# Redesigning a minibinder for a Sporosarcina thiamine-binding protein

Target, a thiamine-binding protein from Sporosarcina: MKKNLITLQFSIHPMTNNFIEIIKGALQGVNTSNVTMSTDDVASTMIGEQEAVFDAVKAMIIHASKSGTHIAFNGTFSSGCPSVVHEFHEPSEQKFRINQESYAPFQQYVSAKFNLYPLGQPDYMDSIGSEISRLKNSDLYNATSKNGSGLHGDVHPVFLFLEDSFSSVQSHVIMTVNMSVNSPSHKNV

Starting binder: DDILAQLKSMIRRGASISEIRTVLKNYVKRSNPKEKDEFKKEIADSDKNTYAIRFILRLLEDL

Predicted starting complex, target first:
């Protein structure tokens, strides 16, 4: 099987005094056996195959959101960076849904902005324009978002779009995601 | 069985891209011409602004 390792540097910020308990509870709900995780004093880093990374981080966000607390997520996904691939523990096989059963019964409205930075391809503006057009032509598009990269909806199709957009870029890509969950402003949706 | 409803349910429940692709690929591979025509018509009658439909159409182009 061809390796397609990606790196996610991220943080999750519950807007409450007991944020440590919320983060610990979310991590206990997530099966991380398909990713390599580390945390420093700035952020957490997750390395794995694309599907495993998107599965694990979506699970973390969903489990954290069960608290009902306003949560901000900030993440940078990258692929094609050789300096981060050295102690990845390859999973033995086809665990395509390692977290899916735990998060599948939950629906959660989210709002987000993403930015796509295709590196090392001469037609990168066409790639960015194509992904923006796909968003604007869908029910995920948040027309009130400034700068055209806003999306909202249920967490599952939102993450499907984000992963699809990230994988649509060939070699080097960076994708930034800023996501808001349980914001006071969401009560009108 | 309504394959379009299955695929839309998979998306709503957070299935991975590879799982969705596999279900669609297996359906296309095993279906007879009548079933394929019914599927294409069902997609054509669907609201293409829905992201689920747009994603399924994109997967079909790759098959």
């Amino acid at each position: 099987m061809k390796k397609n390792l990606i790196t996610l540097q991220f943080s999750i910020h519950p807007m409450t005094n007991n944020f440590i308990e919320i983060i610990k509870g979310a991590l206990q709900g997530v099966n991380t056996s398909n990713v390599t995780m580390s945390t420093d004093d700035v952020a957490s880093t997750m390395i794995g195959e694309q599907e495993a990374v998107f599965d694990a981080v979506k699970a973390m966000i969903i489990h954290a959101s069960k608290s009902g607390t306003h949560i901000a997520f900030n993440g940078t996904f990258s692929s094609g960076c050789p300096s981060v691939v050295h102690e990845f523990h390859e999973p033995s096989e086809q665990k395509f849904r390692i977290n899916q059963e735990s998060y599948a019964p939950f629906q959660q409205y989210v709002s987000a902005k993403f930015n796509l930075y295709p590196l090392g391809q001469p037609d990168y503006m066409d790639s960015i324009g194509s992904e923006i057009s796909r968003l604007k032509n869908s029910d995920l598009y948040n027309a009130t978002s400034k700068n055209g990269s806003g999306l909202h909806g249920d967490v599952h199709p939102v993450f499907l779009f984000l992963e699809d957009s990230f994988s649509s870029v060939q070699s080097h890509v960076i994708m930034t995601v800023n996501m808001s969950v349980n914001s006071p402003s969401h009560k009108n949706v | 069985d309504d394959i379009l409803a299955q695929l839309k349910s998979m998306i709503r429940r957070g299935a991975s891209i590879s799982e969705i692709r596999t279900v669609l690929k297996n359906y296309v591979k095993r279906s007879n011409p009548k079933e394929k025509d019914e599927f294409k018509k069902e997609i054509a009658d669907s609201d293409k602004n829905t992201y689920a439909i747009r994603f399924i159409l994109r997967l079909l182009e790759d098959l």

All structures and binding changes here are computational predictions, not experimental observations.

## Step 1: R13->Y + G14->T

Binder R13, in helix 1, touched target Q100 and A104, while the backbone of neighboring G14 hydrogen-bonded to target K58 and Y103. Predicted binding was far weaker, with no reliable placement of the binder. This loop may have little room beyond glycine.

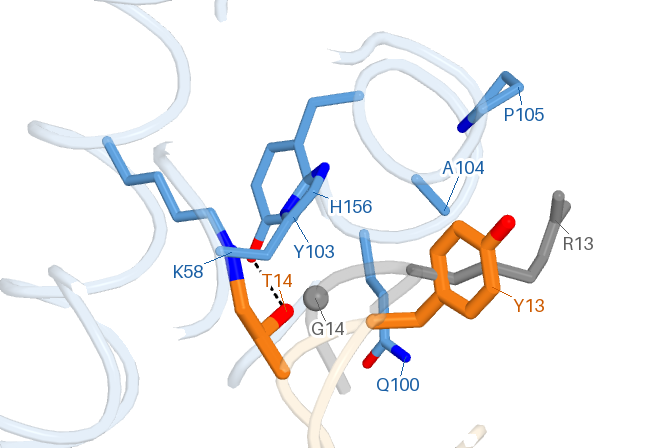
R13->Y + G14->T near target K58, Q100, Y103 and A104, with old side chains gray, new ones orange and target residues blue. Only one of the repeated predictions is pictured each time, with dashes for its possible hydrogen bonds; the text counts only contacts that most of the models share.

## Step 2: I17->V + E19->Q

In binder helix 2, I17 lay against target L160, E163 and D164, and E19 formed a salt bridge with target R97. The calculation disfavored the pair. Q19 hydrogen-bonded to target Q100 instead, and valine no longer reached E163, suggesting a looser fit. Binder G14 and S16 also lost hydrogen bonds.

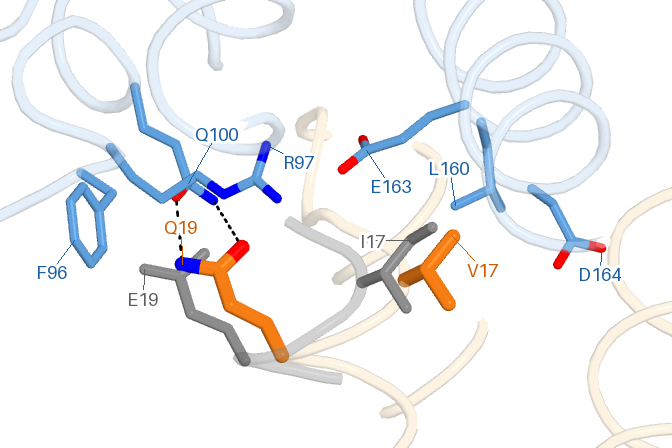
I17->V + E19->Q beside target R97, Q100, L160, E163 and D164.

## Step 3: I17->Y + E19->K + F55->R

Alongside binder I17 and E19, this step changed F55 in helix 4, which rested on target L160 and D164. The predicted effect was strongly negative, and the binding arrangement became uncertain. Arginine probably covered L160 poorly, and lysine may have repelled target R97.

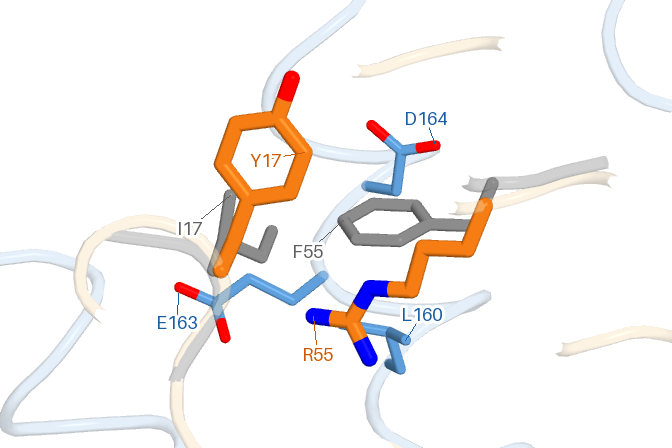
I17->Y and F55->R, overlaid on the earlier pose, near target L160, E163 and D164.

## Step 4: Y51->F + F55->R

Binder Y51, next to F55 in helix 4, nestled among target S138, L140, L160 and F161 and hydrogen-bonded to R134. This variant was expected to be a much weaker binder, and no trustworthy complex emerged. Putting a charge against the hydrophobic L160 was again a plausible cause.

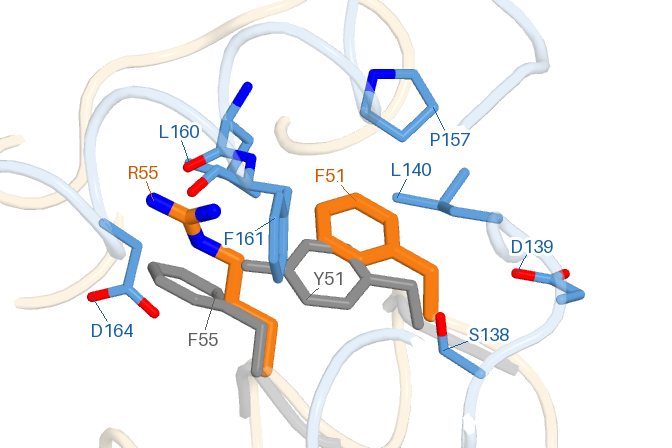
Y51->F + F55->R, overlaid on the earlier pose, near target L140, L160, F161 and D164.

## Step 5: S16->Y + Y51->L

The binder's loop residue S16 hydrogen-bonded to target E51, while its Y51 filled the pocket by target L140 and F161. These changes were predicted to be very harmful, leaving no dependable pose. Leucine may have underfilled the pocket, or tyrosine crowded the loop.

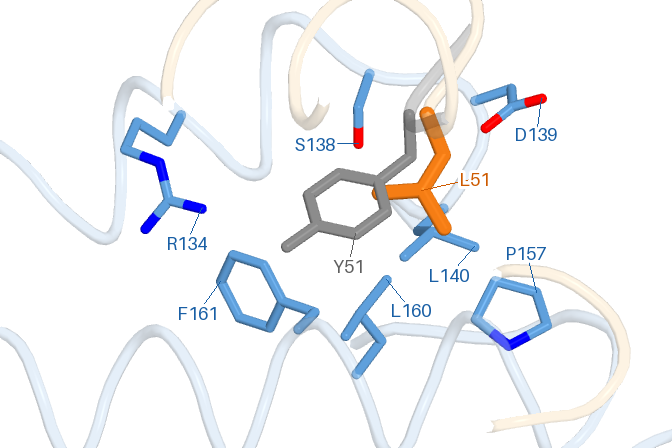
Y51->L, overlaid on the earlier pose, among target L140, L160 and F161.

## Step 6: S18->M + E19->Q + T22->Y

In binder helix 2, S18 hydrogen-bonded to target E51, E19 paired with target R97, and T22 had no lasting contact. Predicted binding was about the same, so the working design stayed. M18 leaned on E51 and Q19 bonded to target Q100, perhaps offsetting the polar contacts given up.

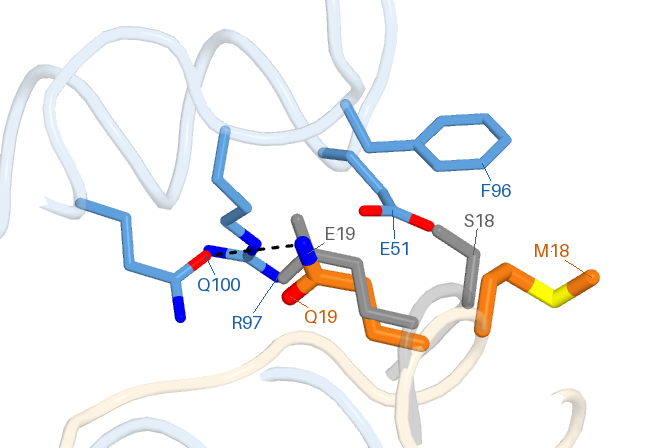
S18->M + E19->Q near target E51, R97 and Q100.

## Step 7: E19->Y + R54->Y + F55->Y

Binder R54, in helix 4, touched target N137 and S138 and hydrogen-bonded to the N137 backbone. It became tyrosine, as did E19 (facing target R97) and F55 (on target L160). The calculation strongly disfavored this and could not place the binder reliably. Rigid rings may have substituted poorly for flexible, charged side chains.

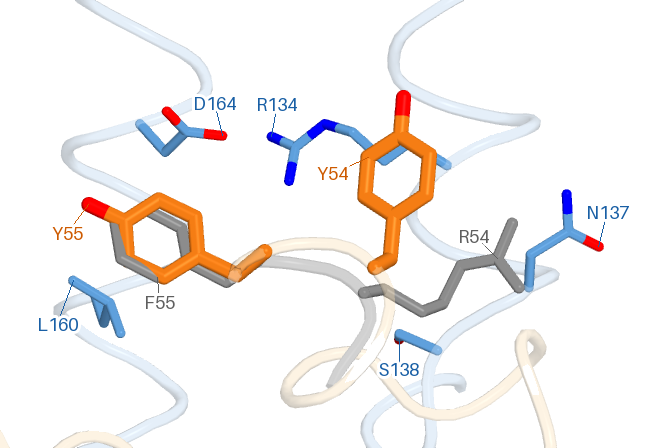
R54->Y and F55->Y near target N137, S138, L160 and D164.

## Step 8: A15->S + F55->Y

The binder's loop residue A15 grazed target Q100, and its F55 covered target L160 and D164. Predicted binding was much weaker. Yet S15 gained a hydrogen bond to Q100 and Y55 kept the same partners, so the contacts did not explain the drop.

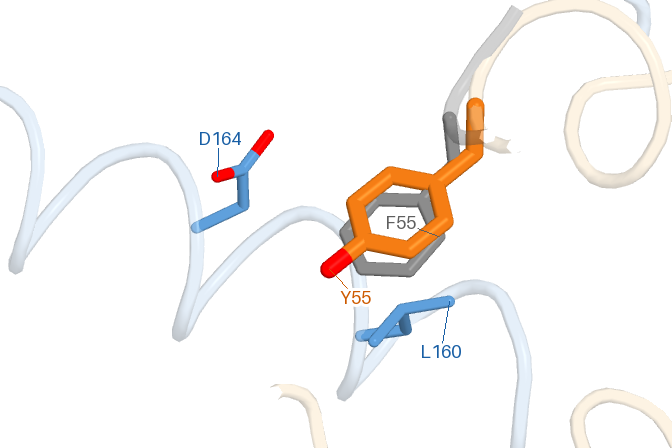
F55->Y against target L160 and D164.

## Step 9: S16->R + N49->Y + Y51->R

Binder N49, in the loop before helix 4, shared a backbone hydrogen bond with target D139. Binder S16 touched target E51, and Y51 occupied the pocket. The predicted effect was sharply negative, with no convincing pose. Arginine seemed ill suited to the pocket's largely nonpolar lining.

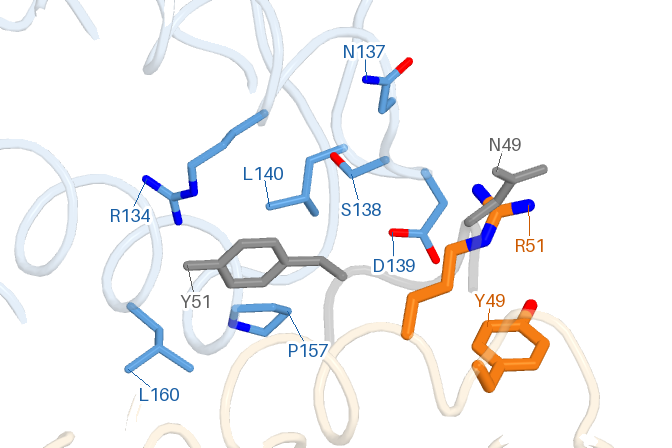
N49->Y and Y51->R, overlaid on the earlier pose, near target D139, L140 and L160.

## Step 10: R12->Q + Y51->Q

Binder R12, in helix 1, reached target Q107 through a backbone hydrogen bond, while Y51 sat against target L140, L160 and F161. A far weaker binder was expected, and its position was unresolved. As in steps 5 and 9, losing the ring at 51 may have been responsible.

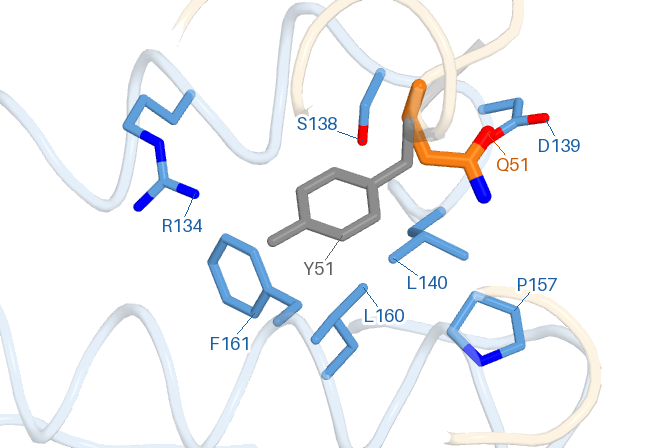
Y51->Q, overlaid on the earlier pose, among target L140, L160 and F161.

## Step 11: I11->L + K48->A + N49->Q

Binder I11, in helix 1, contacted target L160. The binder's loop residues K48 and N49 brushed target N137 and bonded to D139, respectively. The calculation heavily disfavored the set and found no dependable arrangement. Leucine's different branching might have spoiled the fit, though the loop changes could also have mattered.

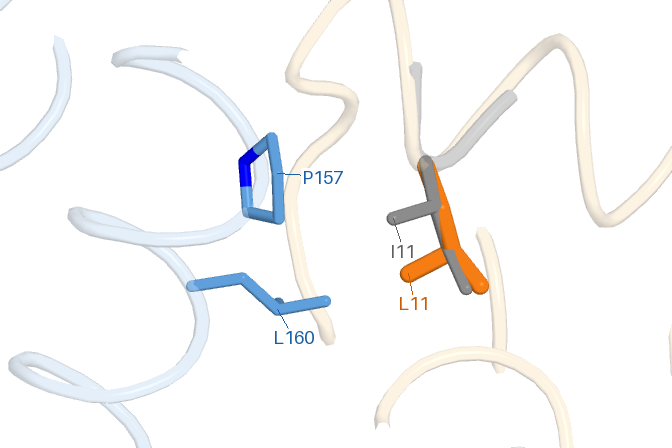
I11->L, overlaid on the earlier pose, beside target P157 and L160.

## Step 12: R13->K + N49->K + Y51->F

Binder R13 touched target Q100 and A104, N49 bonded to target D139, and Y51 hydrogen-bonded to target R134 from the pocket. Predicted binding was weaker. K49 kept the backbone bond, and F51 lost R134 but reached target P157. K13 only skimmed the target, and binder G14 lost its bonds to target K58 and Y103, hinting that this loop had loosened.

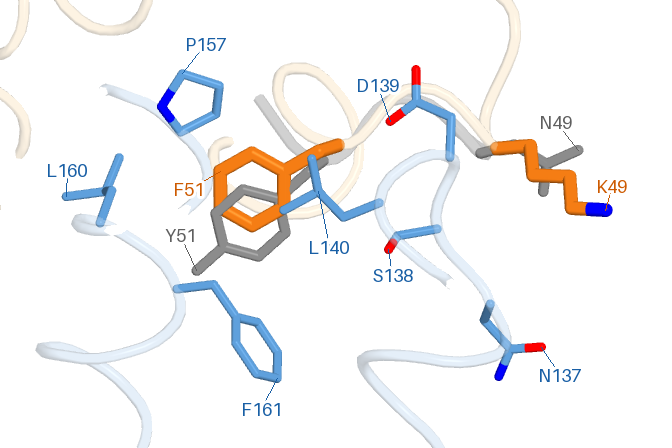
N49->K and Y51->F near target D139, L140, P157, L160 and F161.

## Step 13: I17->T + T50->R

Binder I17 lay on target L160, E163 and D164, whereas T50, just before helix 4, hardly met target D139. The pair was predicted to be very harmful and gave no reliable complex. A smaller, polar residue at 17 probably covered L160 less well.

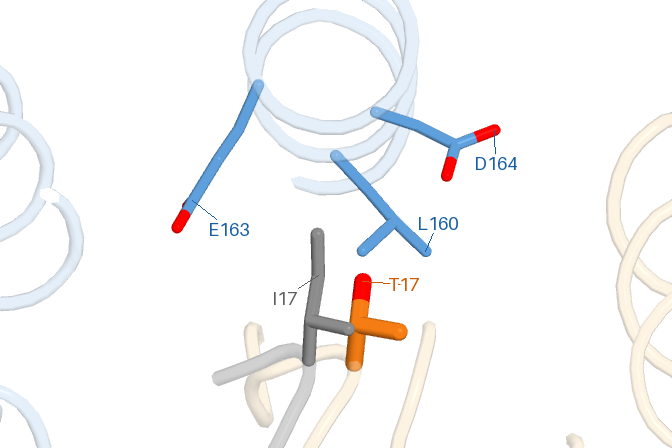
I17->T beside target L160, E163 and D164.

## Step 14: G14->P + S16->T + S18->N

Binder G14 hydrogen-bonded to target K58 and Y103, and both serines bonded to target E51. Predicted binding was far weaker, with the pose in doubt. Proline restricts the backbone and may have distorted the loop leading into helix 2.

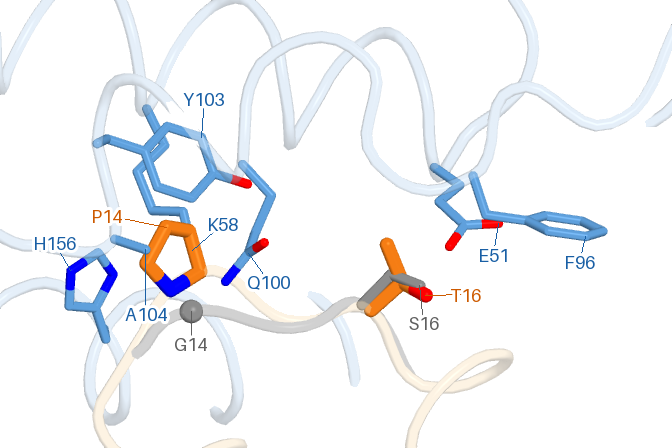
G14->P and S16->T, overlaid on the earlier pose, near target E51, K58 and Y103.

## Step 15: I11->T + E19->N

Binder I11 rested on target L160, and E19 paired with target R97. The predicted effect was strongly negative, and the binder found no clear seat. Threonine offered less hydrophobic surface, while asparagine may have been too short to bond as glutamine had.

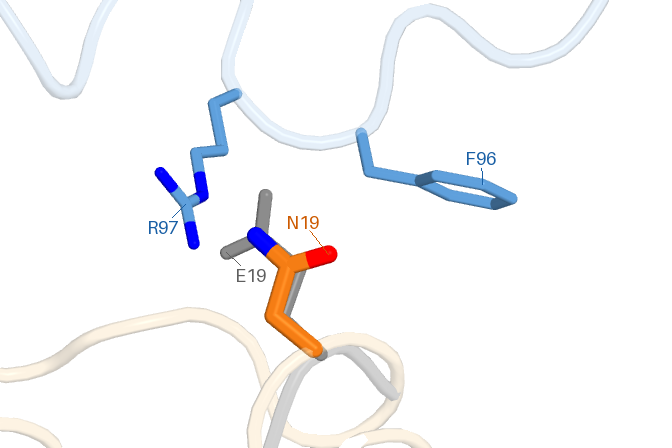
E19->N, overlaid on the earlier pose, near target F96 and R97.

## Step 16: E19->Q + K25->R + T50->S

Binder E19 held its salt bridge to target R97, K25 in helix 2 had no persistent contact, and T50 grazed target D139. The calculation favored this combination, which became the working design.

Q19 hydrogen-bonded to target Q100, and binder S16 traded target E51 for R97, while G14 lost its bond to target Y103. R25 and S50 added no contacts. The same glutamine bond had appeared without benefit in steps 2 and 6, so it could not take the credit alone.

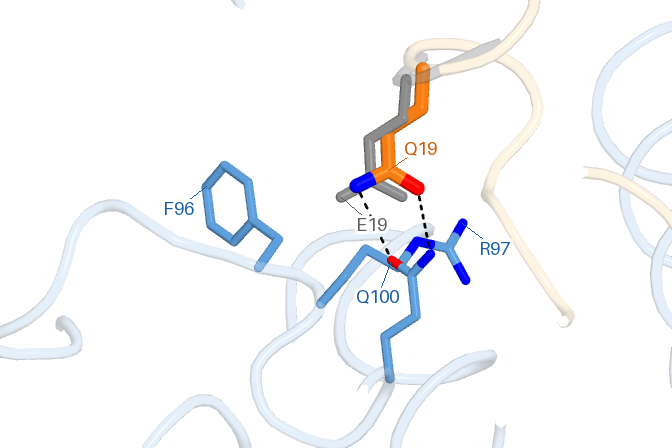
E19->Q near target F96, R97 and Q100.

## Step 17: N49->K + Y51->F

Binder N49 still bonded to target D139. Y51 filled the pocket but, in this working design, no longer hydrogen-bonded to target R134. Predicted binding was stronger, and both changes were carried forward.

K49 preserved the backbone bond. Binder F51 and I11 both gained contact with target P157, although R54 lost its hydrogen bond to target N137. Shedding an apparently idle hydroxyl may have allowed closer nonpolar packing. The contrast with step 12 pointed to R13->K or to the changes adopted since.

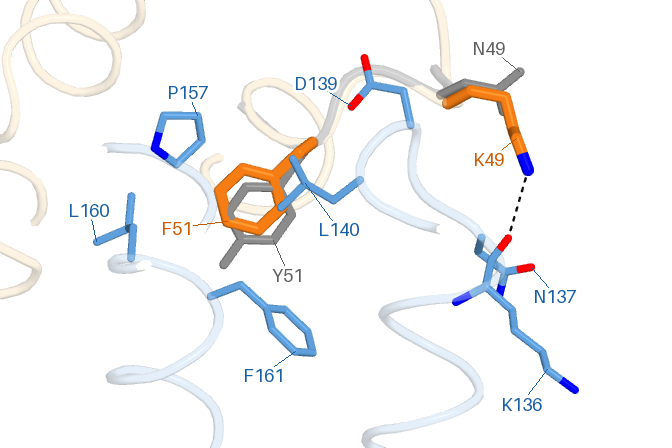
N49->K + Y51->F near target D139, L140, P157, L160 and F161.

## Step 18: S18->M + T22->Y + N32->S

Binder S18 hydrogen-bonded to target E51, while T22 and the loop residue N32 made no lasting contact. This variant was expected to be a much weaker binder. M18 moved to target H89 and E93, and the binder lost its contacts at target P157 (from I11), A104 and K58, suggesting a shifted pose. Step 6 had tolerated the first two changes, so N32->S or the altered background may have mattered.

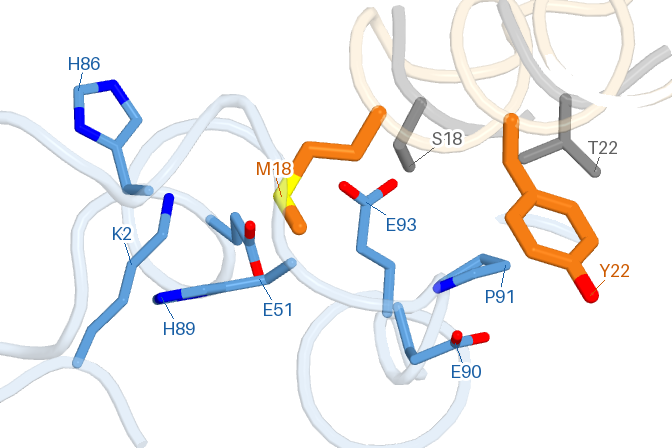
S18->M and T22->Y near target E51, H89 and E93.

## The final design

The best design came from step 17 and carried E19->Q + K25->R + N49->K + T50->S + Y51->F. Its interface was modelled with confidence, and it was predicted to bind more strongly than the start.

Final binder: DDILAQLKSMIRRGASISQIRTVLRNYVKRSNPKEKDEFKKEIADSDKKSFAIRFILRLLEDL

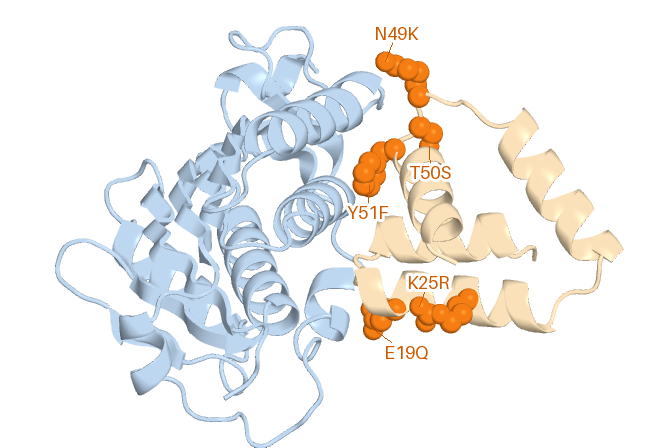
The final complex, with the target pale blue, the binder pale orange and changed side chains as orange spheres.

## What this target wants

The predictions favored hydrophobic cover around target L160: isoleucine at binder positions 11, 17 and 20, phenylalanine at 55, and an aromatic ring at 51, ultimately phenylalanine, reaching target L140, P157 and F161.

Around that core, the favored binder kept R13 against target A104, a flexible glycine at 14, serines at 16 and 18, and Q19 bonded to target Q100. The backbone at 49 met target D139, R54 lay along target N137 and S138, and R58 formed a salt bridge with target D164.

The calculations disfavored variants that replaced G14, I11, I17 or F55, even conservatively, or removed the ring at 51. Every step combined changes, so these preferences remain inferences about individual positions.